User: What surface does this nanobody cover on its target, a DUF5666 domain-containing protein from an unclassified Hyphomicrobium?

Target: MRQLLQRSARLAILIAGNATASTAHHTYVKKYDSAKKLTLSGTVENVRFSNPHIFFTLETAKGSWTIETESIAVAKAKGLTTTHLKSGAKATVTGWPARGGGAELGLATISFPGGPSVSMRGTAR

Starting nanobody: QVQLQESGGGLVQAGGSLRLSCAVSGIIAKNFARYWYRQAPGKQRELVAIITYNDIEAYADSAKGRFTISRDNTKNTVYLQMDNLKPEDTAVYYCNAGRGDDDYWGQGTQVTVSS

Co-folded model of the target and the binder:
Amino acid sequence: MRQLLQRSARLAILIAGNATASTAHHTYVKKYDSAKKLTLSGTVENVRFSNPHIFFTLETAKGSWTIETESIAVAKAKGLTTTHLKSGAKATVTGWPARGGGAELGLATISFPGGPSVSMRGTAR
Amino acid sequence: QVQLQESGGGLVQAGGSLRLSCAVSGIIAKNFARYWYRQAPGKQRELVAIITYNDIEAYADSAKGRFTISRDNTKNTVYLQMDNLKPEDTAVYYCNAGRGDDDYWGQGTQVTVSS
Repeated sequence: MRQLLQRSARLAILIAGNATASTAHHTYVKKYDSAKKLTLSGTVENVRFSNPHIFFTLETAKGSWTIETESIAVAKAKGLTTTHLKSGAKATVTGWPARGGGAELGLATISFPGGPSVSMRGTAR
Repeated sequence: QVQLQESGGGLVQAGGSLRLSCAVSGIIAKNFARYWYRQAPGKQRELVAIITYNDIEAYADSAKGRFTISRDNTKNTVYLQMDNLKPEDTAVYYCNAGRGDDDYWGQGTQVTVSS
């Protein structure tokens, strides 16, 4: 039986006539494991606020995690800006670990103590 | 075929220690992340600890400072050292190994901490 994880609802509606969206969907699902959601807390460092996706490092007590977010336009639309996402900021993130088994996380949510909470993605798709 | 088997669970008094082991039958590549999860009665399964393929560790807040994940690649075994155990740690503990579409779960081992 084929496993159609996050895309099982049949992409015909979501990606009708859109081969580019289908390709991007497969690349992201291939990189991050939607079945495994983690919560990490630490200090934001090494922010790369740039396209095609914004990245930063979350320094935790046990090591550094590379956090992948979205394009600048998407992130800003969802409320993630350099006002909050800056070196030295404390943050709690949730997201999906990379399927490659390294310390990489696709961002679902990020919250800043005493500051905003931002939902970047509802699923790893 | 790859199978994971937990061992080392049991009954222990509060304040005690247990060491869980997760042995792998078959071959998995070194680039798998390894996880410990637990599920208490009436609760959802929750992450306890992860060790990445390059030995970066993460822990649930309830486990920090008390639990240690480690890996012995020569034995293809992952461990969870659990110290200063509390009744709230009572659960079935599962190990997991994951990379890409490869996702392997053990059957679980019961840990019971008496007060």

Reply: It covers a patch of strands bearing leucine and tryptophan, along with loops rich in glycine and charged residues. All structures and binding effects here are predictions, not experimental findings. Numbering is sequential along each chain, with no antibody scheme, and each design is compared with the baseline, the best so far.

User: Does G100->Y in CDR3 improve or worsen binding?

Reply: It improves predicted binding and joins the baseline. Tyrosine keeps glycine's backbone hydrogen bond to target R99 and adds packing against target R99 and G100, which probably explains the gain.

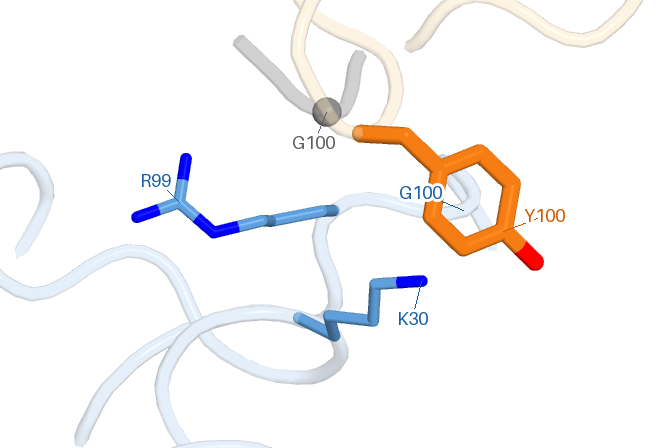
G100->Y beside target K30, R99 and G100, with the old side chain gray, the new orange and target residues blue. In every panel, a dashed line is a polar contact in that particular model; the text goes by what most predictions agree on, which may be fewer bonds.

User: After N96->D in CDR3, how well does it bind?

Reply: Much less well, the predictions say. Asparagine hydrogen-bonds to target K36. An acid might seem a natural partner for lysine, but this design has no reliable pose to explain the loss.

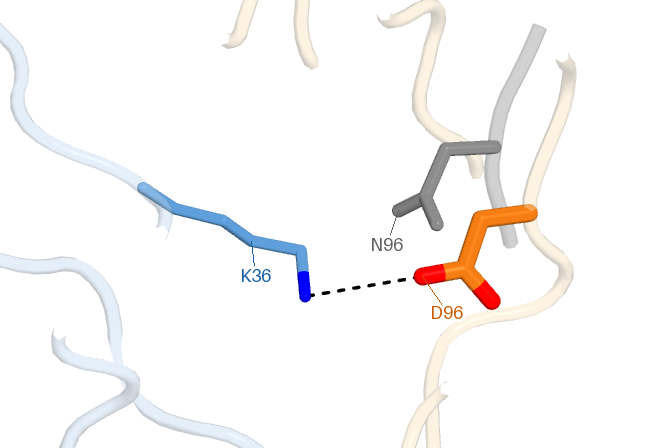
N96->D beside target K36.

User: Does E57->A in CDR2 weaken the hold?

Reply: Yes, the modelled hold is far weaker. Alanine still lies against target K62 but cannot form glutamate's salt bridge to it. The lost charge or reach may be responsible.

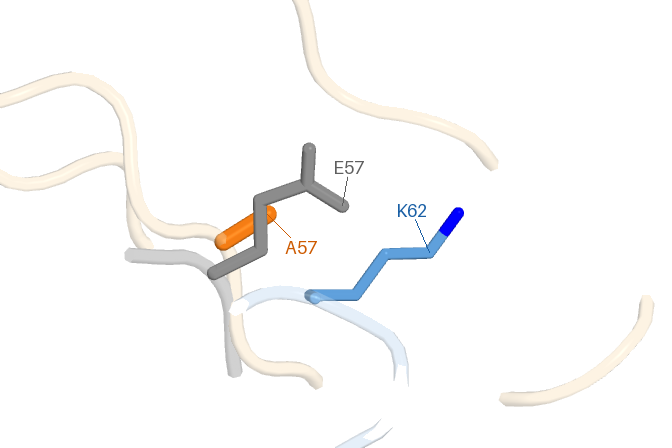
E57->A beside target K62, with the old binder overlaid on the new pose.

User: How does binding shift with I56->V in CDR2?

Reply: Predicted binding shifts upward, and valine is kept. Both residues contact target G63, W65 and A103. Binder E57 trades its salt bridge with target K62 for a backbone hydrogen bond, and binder Y59 gains contact with that lysine. The smaller side chain may let the loop settle better.

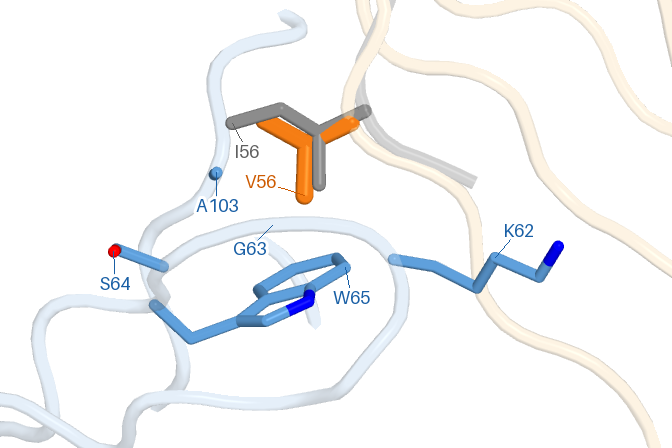
I56->V among target K62, G63, W65 and A103.

User: True or false: G98->R in CDR3 changes binding very little.

Reply: False; computed binding deteriorates. Glycine only grazes target R99. Arginine forms a salt bridge with target D33 but sits near the positive target K36 and R99, while binder R99 loses contact with target G100. In this design, those costs may outweigh the bridge.

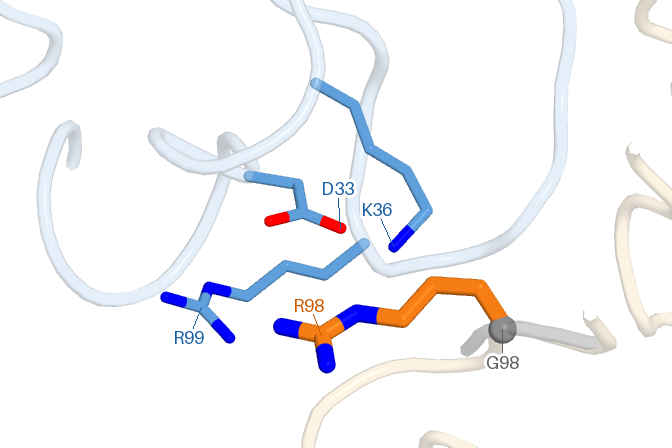
G98->R near target D33, K36 and R99, with the old binder overlaid on the new pose.

User: What happens when CDR2 carries N54->D?

Reply: Predicted binding stays about level, so the baseline stands. Either residue only brushes target G102 and A103, which offer no charged partner.

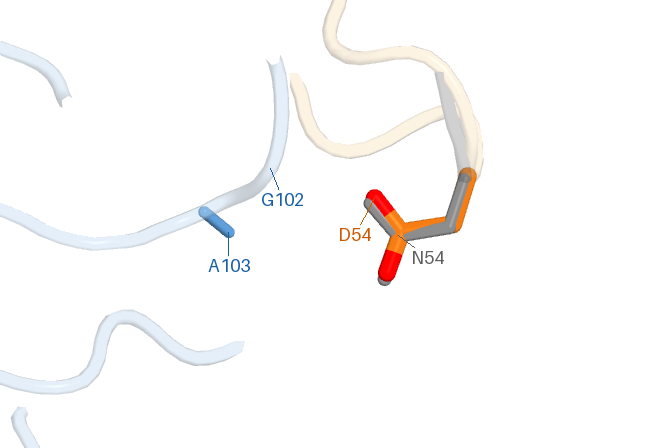
N54->D beside target G102 and A103.

User: Does V56->L improve or worsen binding?

Reply: It greatly worsens predicted binding. Valine nestles against target G63, W65 and A103, whereas the leucine design cannot be placed with confidence. Leucine is longer and branches farther from the backbone, which may fit poorly here.

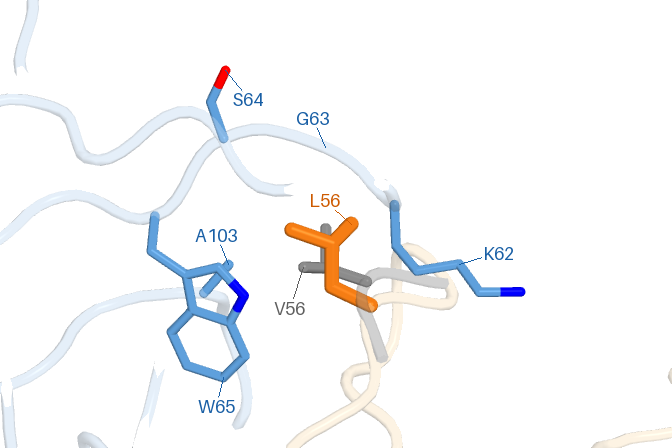
V56->L among target G63, W65 and A103.

User: After N31->K/Y53->K/A58->H, how well does it bind?

Reply: It is expected to bind much less well. In the baseline, CDR2's Y53 lies along target G100 to G102, with a backbone hydrogen bond to G101, while CDR1's N31 and CDR2's A58 scarcely reach the target. No dependable pose emerges, and no single change can be blamed.

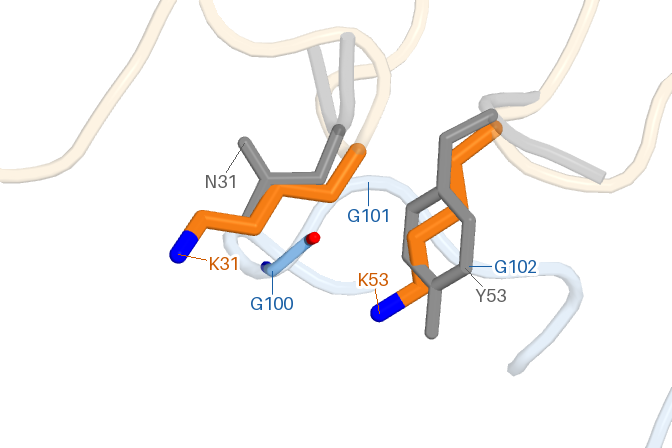
Y53->K and N31->K near target G100 to G102, with the variant overlaid on the earlier pose.

User: Does N96->L weaken the hold?

Reply: Yes, the computed hold is reduced. Both residues have only marginal contact with target K36 here, and binder I50 loses its packing against target W65. Considering the aspartate result too, this position may prefer a neutral, polar side chain.

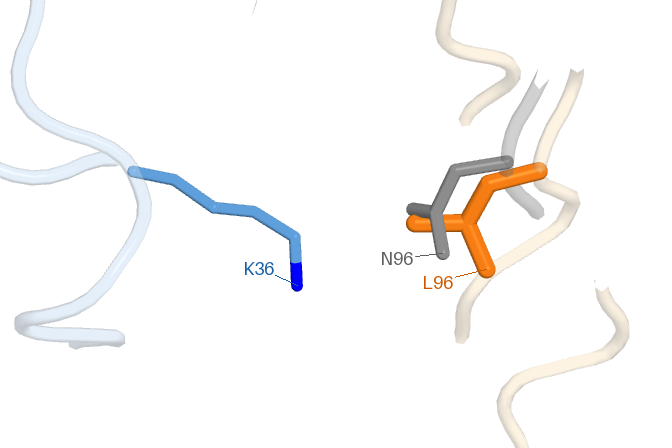
N96->L beside target K36.

User: How does binding shift with Y53->K/N54->D/G98->R?

Reply: It shifts upward in the predictions, and all three enter the baseline. Binder K53 keeps the backbone bond to target G101 and packs against G101 and G102, while binder D54 stays peripheral. Binder R98 again bridges to target D33 near like charges, but now also leans on target R99. Alone, N54->D is neutral and G98->R unfavorable, so the benefit seems to depend on context, and none earns sole credit.

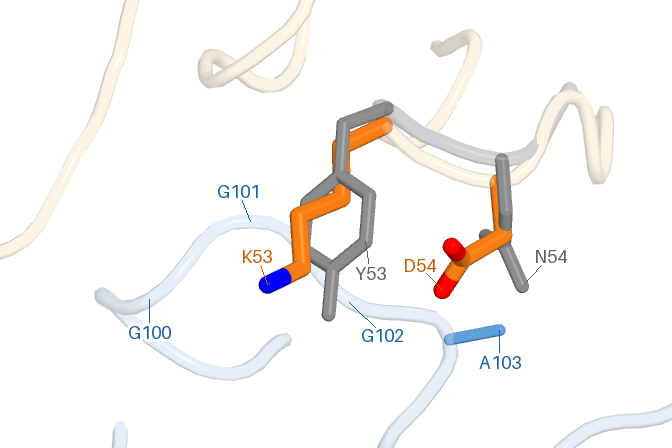
Y53->K and N54->D along target G100 to A103.

User: True or false: Y35->M in CDR1 changes binding very little.

Reply: False; modelled binding deteriorates sharply. Both residues contact target K36, so the contacts alone don't explain it. A flat aromatic ring may support the lysine better than flexible methionine does.

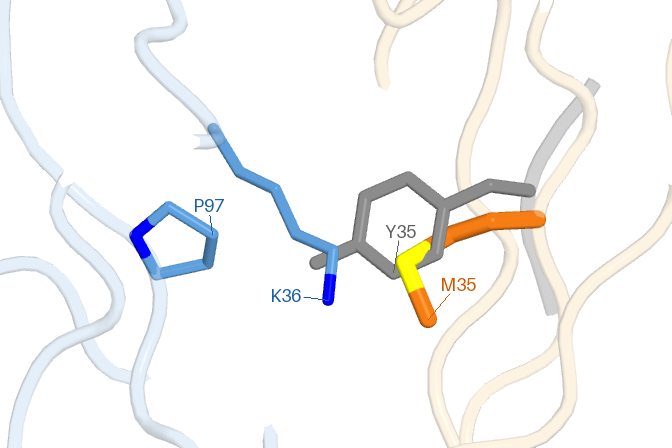
Y35->M near target K36 and P97.

User: What happens when CDR2 carries D55->G?

Reply: Expected binding stays about level, and the baseline is unchanged. Neither residue makes lasting contact with the target, though binder R98 gains packing against target K36, and binder Y100 against target R99.

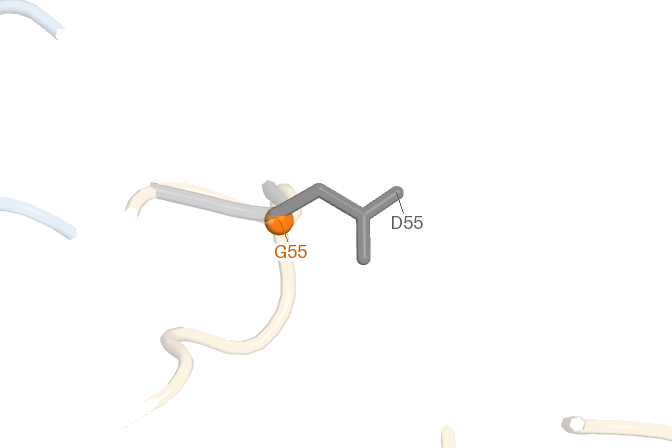
D55->G, with no target residue close enough to draw.

User: Does N31->T in CDR1 improve or worsen binding?

Reply: It worsens predicted binding. Asparagine skims target G100, and threonine skims G101 as well. Such faint contacts leave the loss unexplained.

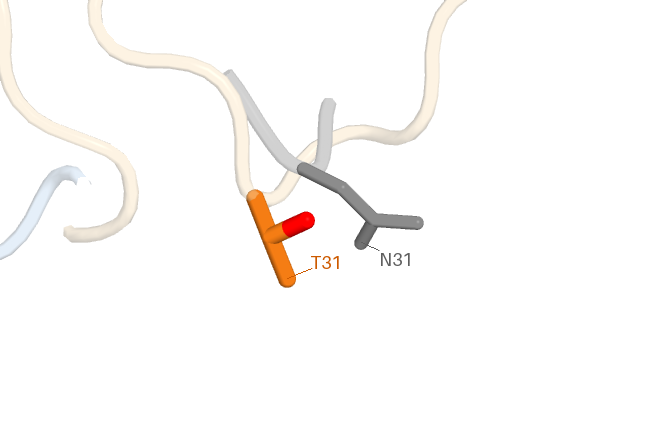
N31->T, with the old binder overlaid on the new pose and no target residue close enough to draw.

User: After V56->Y, how well does it bind?

Reply: Far less well, by prediction. Tyrosine retains valine's contacts with target G63, W65 and A103 and adds S64, but touching more need not mean fitting better. Valine outperforms isoleucine, leucine and tyrosine, suggesting limited room.

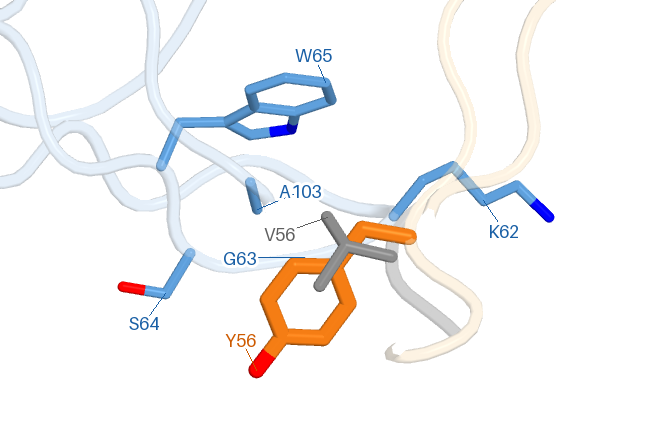
V56->Y among target G63, S64, W65 and A103.

User: Does A33->G/R98->K/Y100->Q weaken the hold?

Reply: Yes, the predicted hold is greatly reduced. In CDR1, glycine loses most of alanine's contact with target G101. In CDR3, lysine keeps the bridge to target D33, and glutamine the backbone bond to target R99. The missing methyl group may matter, but its effect isn't isolated.

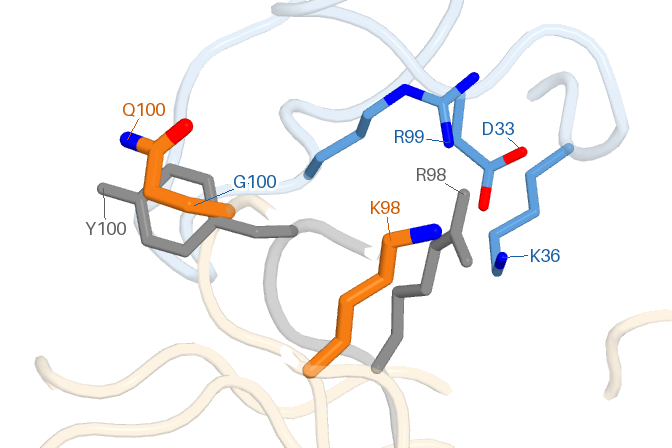
R98->K and Y100->Q near target D33, K36, R99 and G100.

User: How does binding shift with D55->G/A58->N?

Reply: Computed binding shifts upward, and both changes are kept. In CDR2, A58 only grazes target L40 and W65, whereas asparagine hydrogen-bonds to the backbone of target T39 and rests against L40. Binder N96 also gains a hydrogen bond to target K36. Position 55 still lacks steady contact, and D55->G alone is neutral, so N58 probably drives the gain, perhaps helped by the glycine.

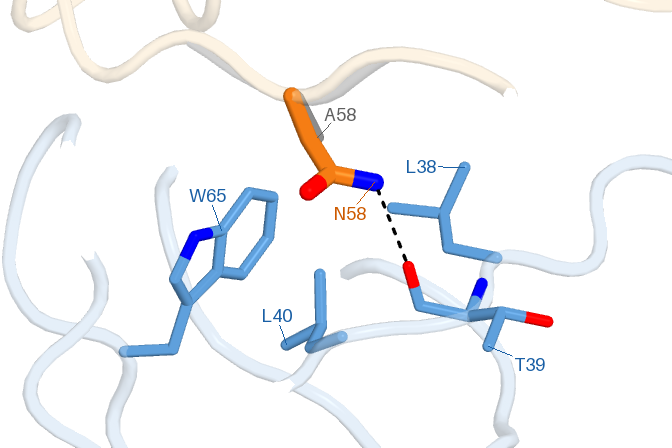
A58->N near target L38, T39, L40 and W65, with the old binder overlaid on the new pose.

User: Which design is best overall?

Reply: The one carrying Y53->K/N54->D/D55->G/I56->V/A58->N/G98->R/G100->Y. It is predicted to bind far better than the starting nanobody, with a confidently modelled interface.

Final sequence: QVQLQESGGGLVQAGGSLRLSCAVSGIIAKNFARYWYRQAPGKQRELVAIITKDGVENYADSAKGRFTISRDNTKNTVYLQMDNLKPEDTAVYYCNARRYDDDYWGQGTQVTVSS

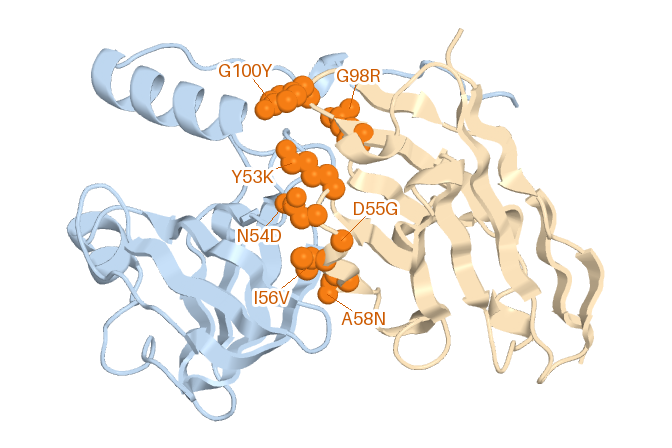
The final complex, with the target pale blue, the binder pale orange and side chains that differ from the start as orange spheres.

User: What does this target want from a binder?

Reply: The predictions favor a CDR2 fitted closely to the target's strands and loops: T52 and compact V56 against target W65, glutamate at 57 beside target K62, and asparagine at 58 reaching the backbone of target T39. The target's loop from R99 to G102 takes backbone hydrogen bonds from binder positions 53 and 100, plus packing from binder A33 and Y100.

Around target K36, they favor aromatic Y35 and neutral, polar N96 on the binder. Binder R98 pairs with target D33, but appears in an improvement only alongside K53 and D54.

They disfavor side chains larger than valine at 56, alanine at 57, methionine at 35, threonine at 31, and aspartate or leucine at 96.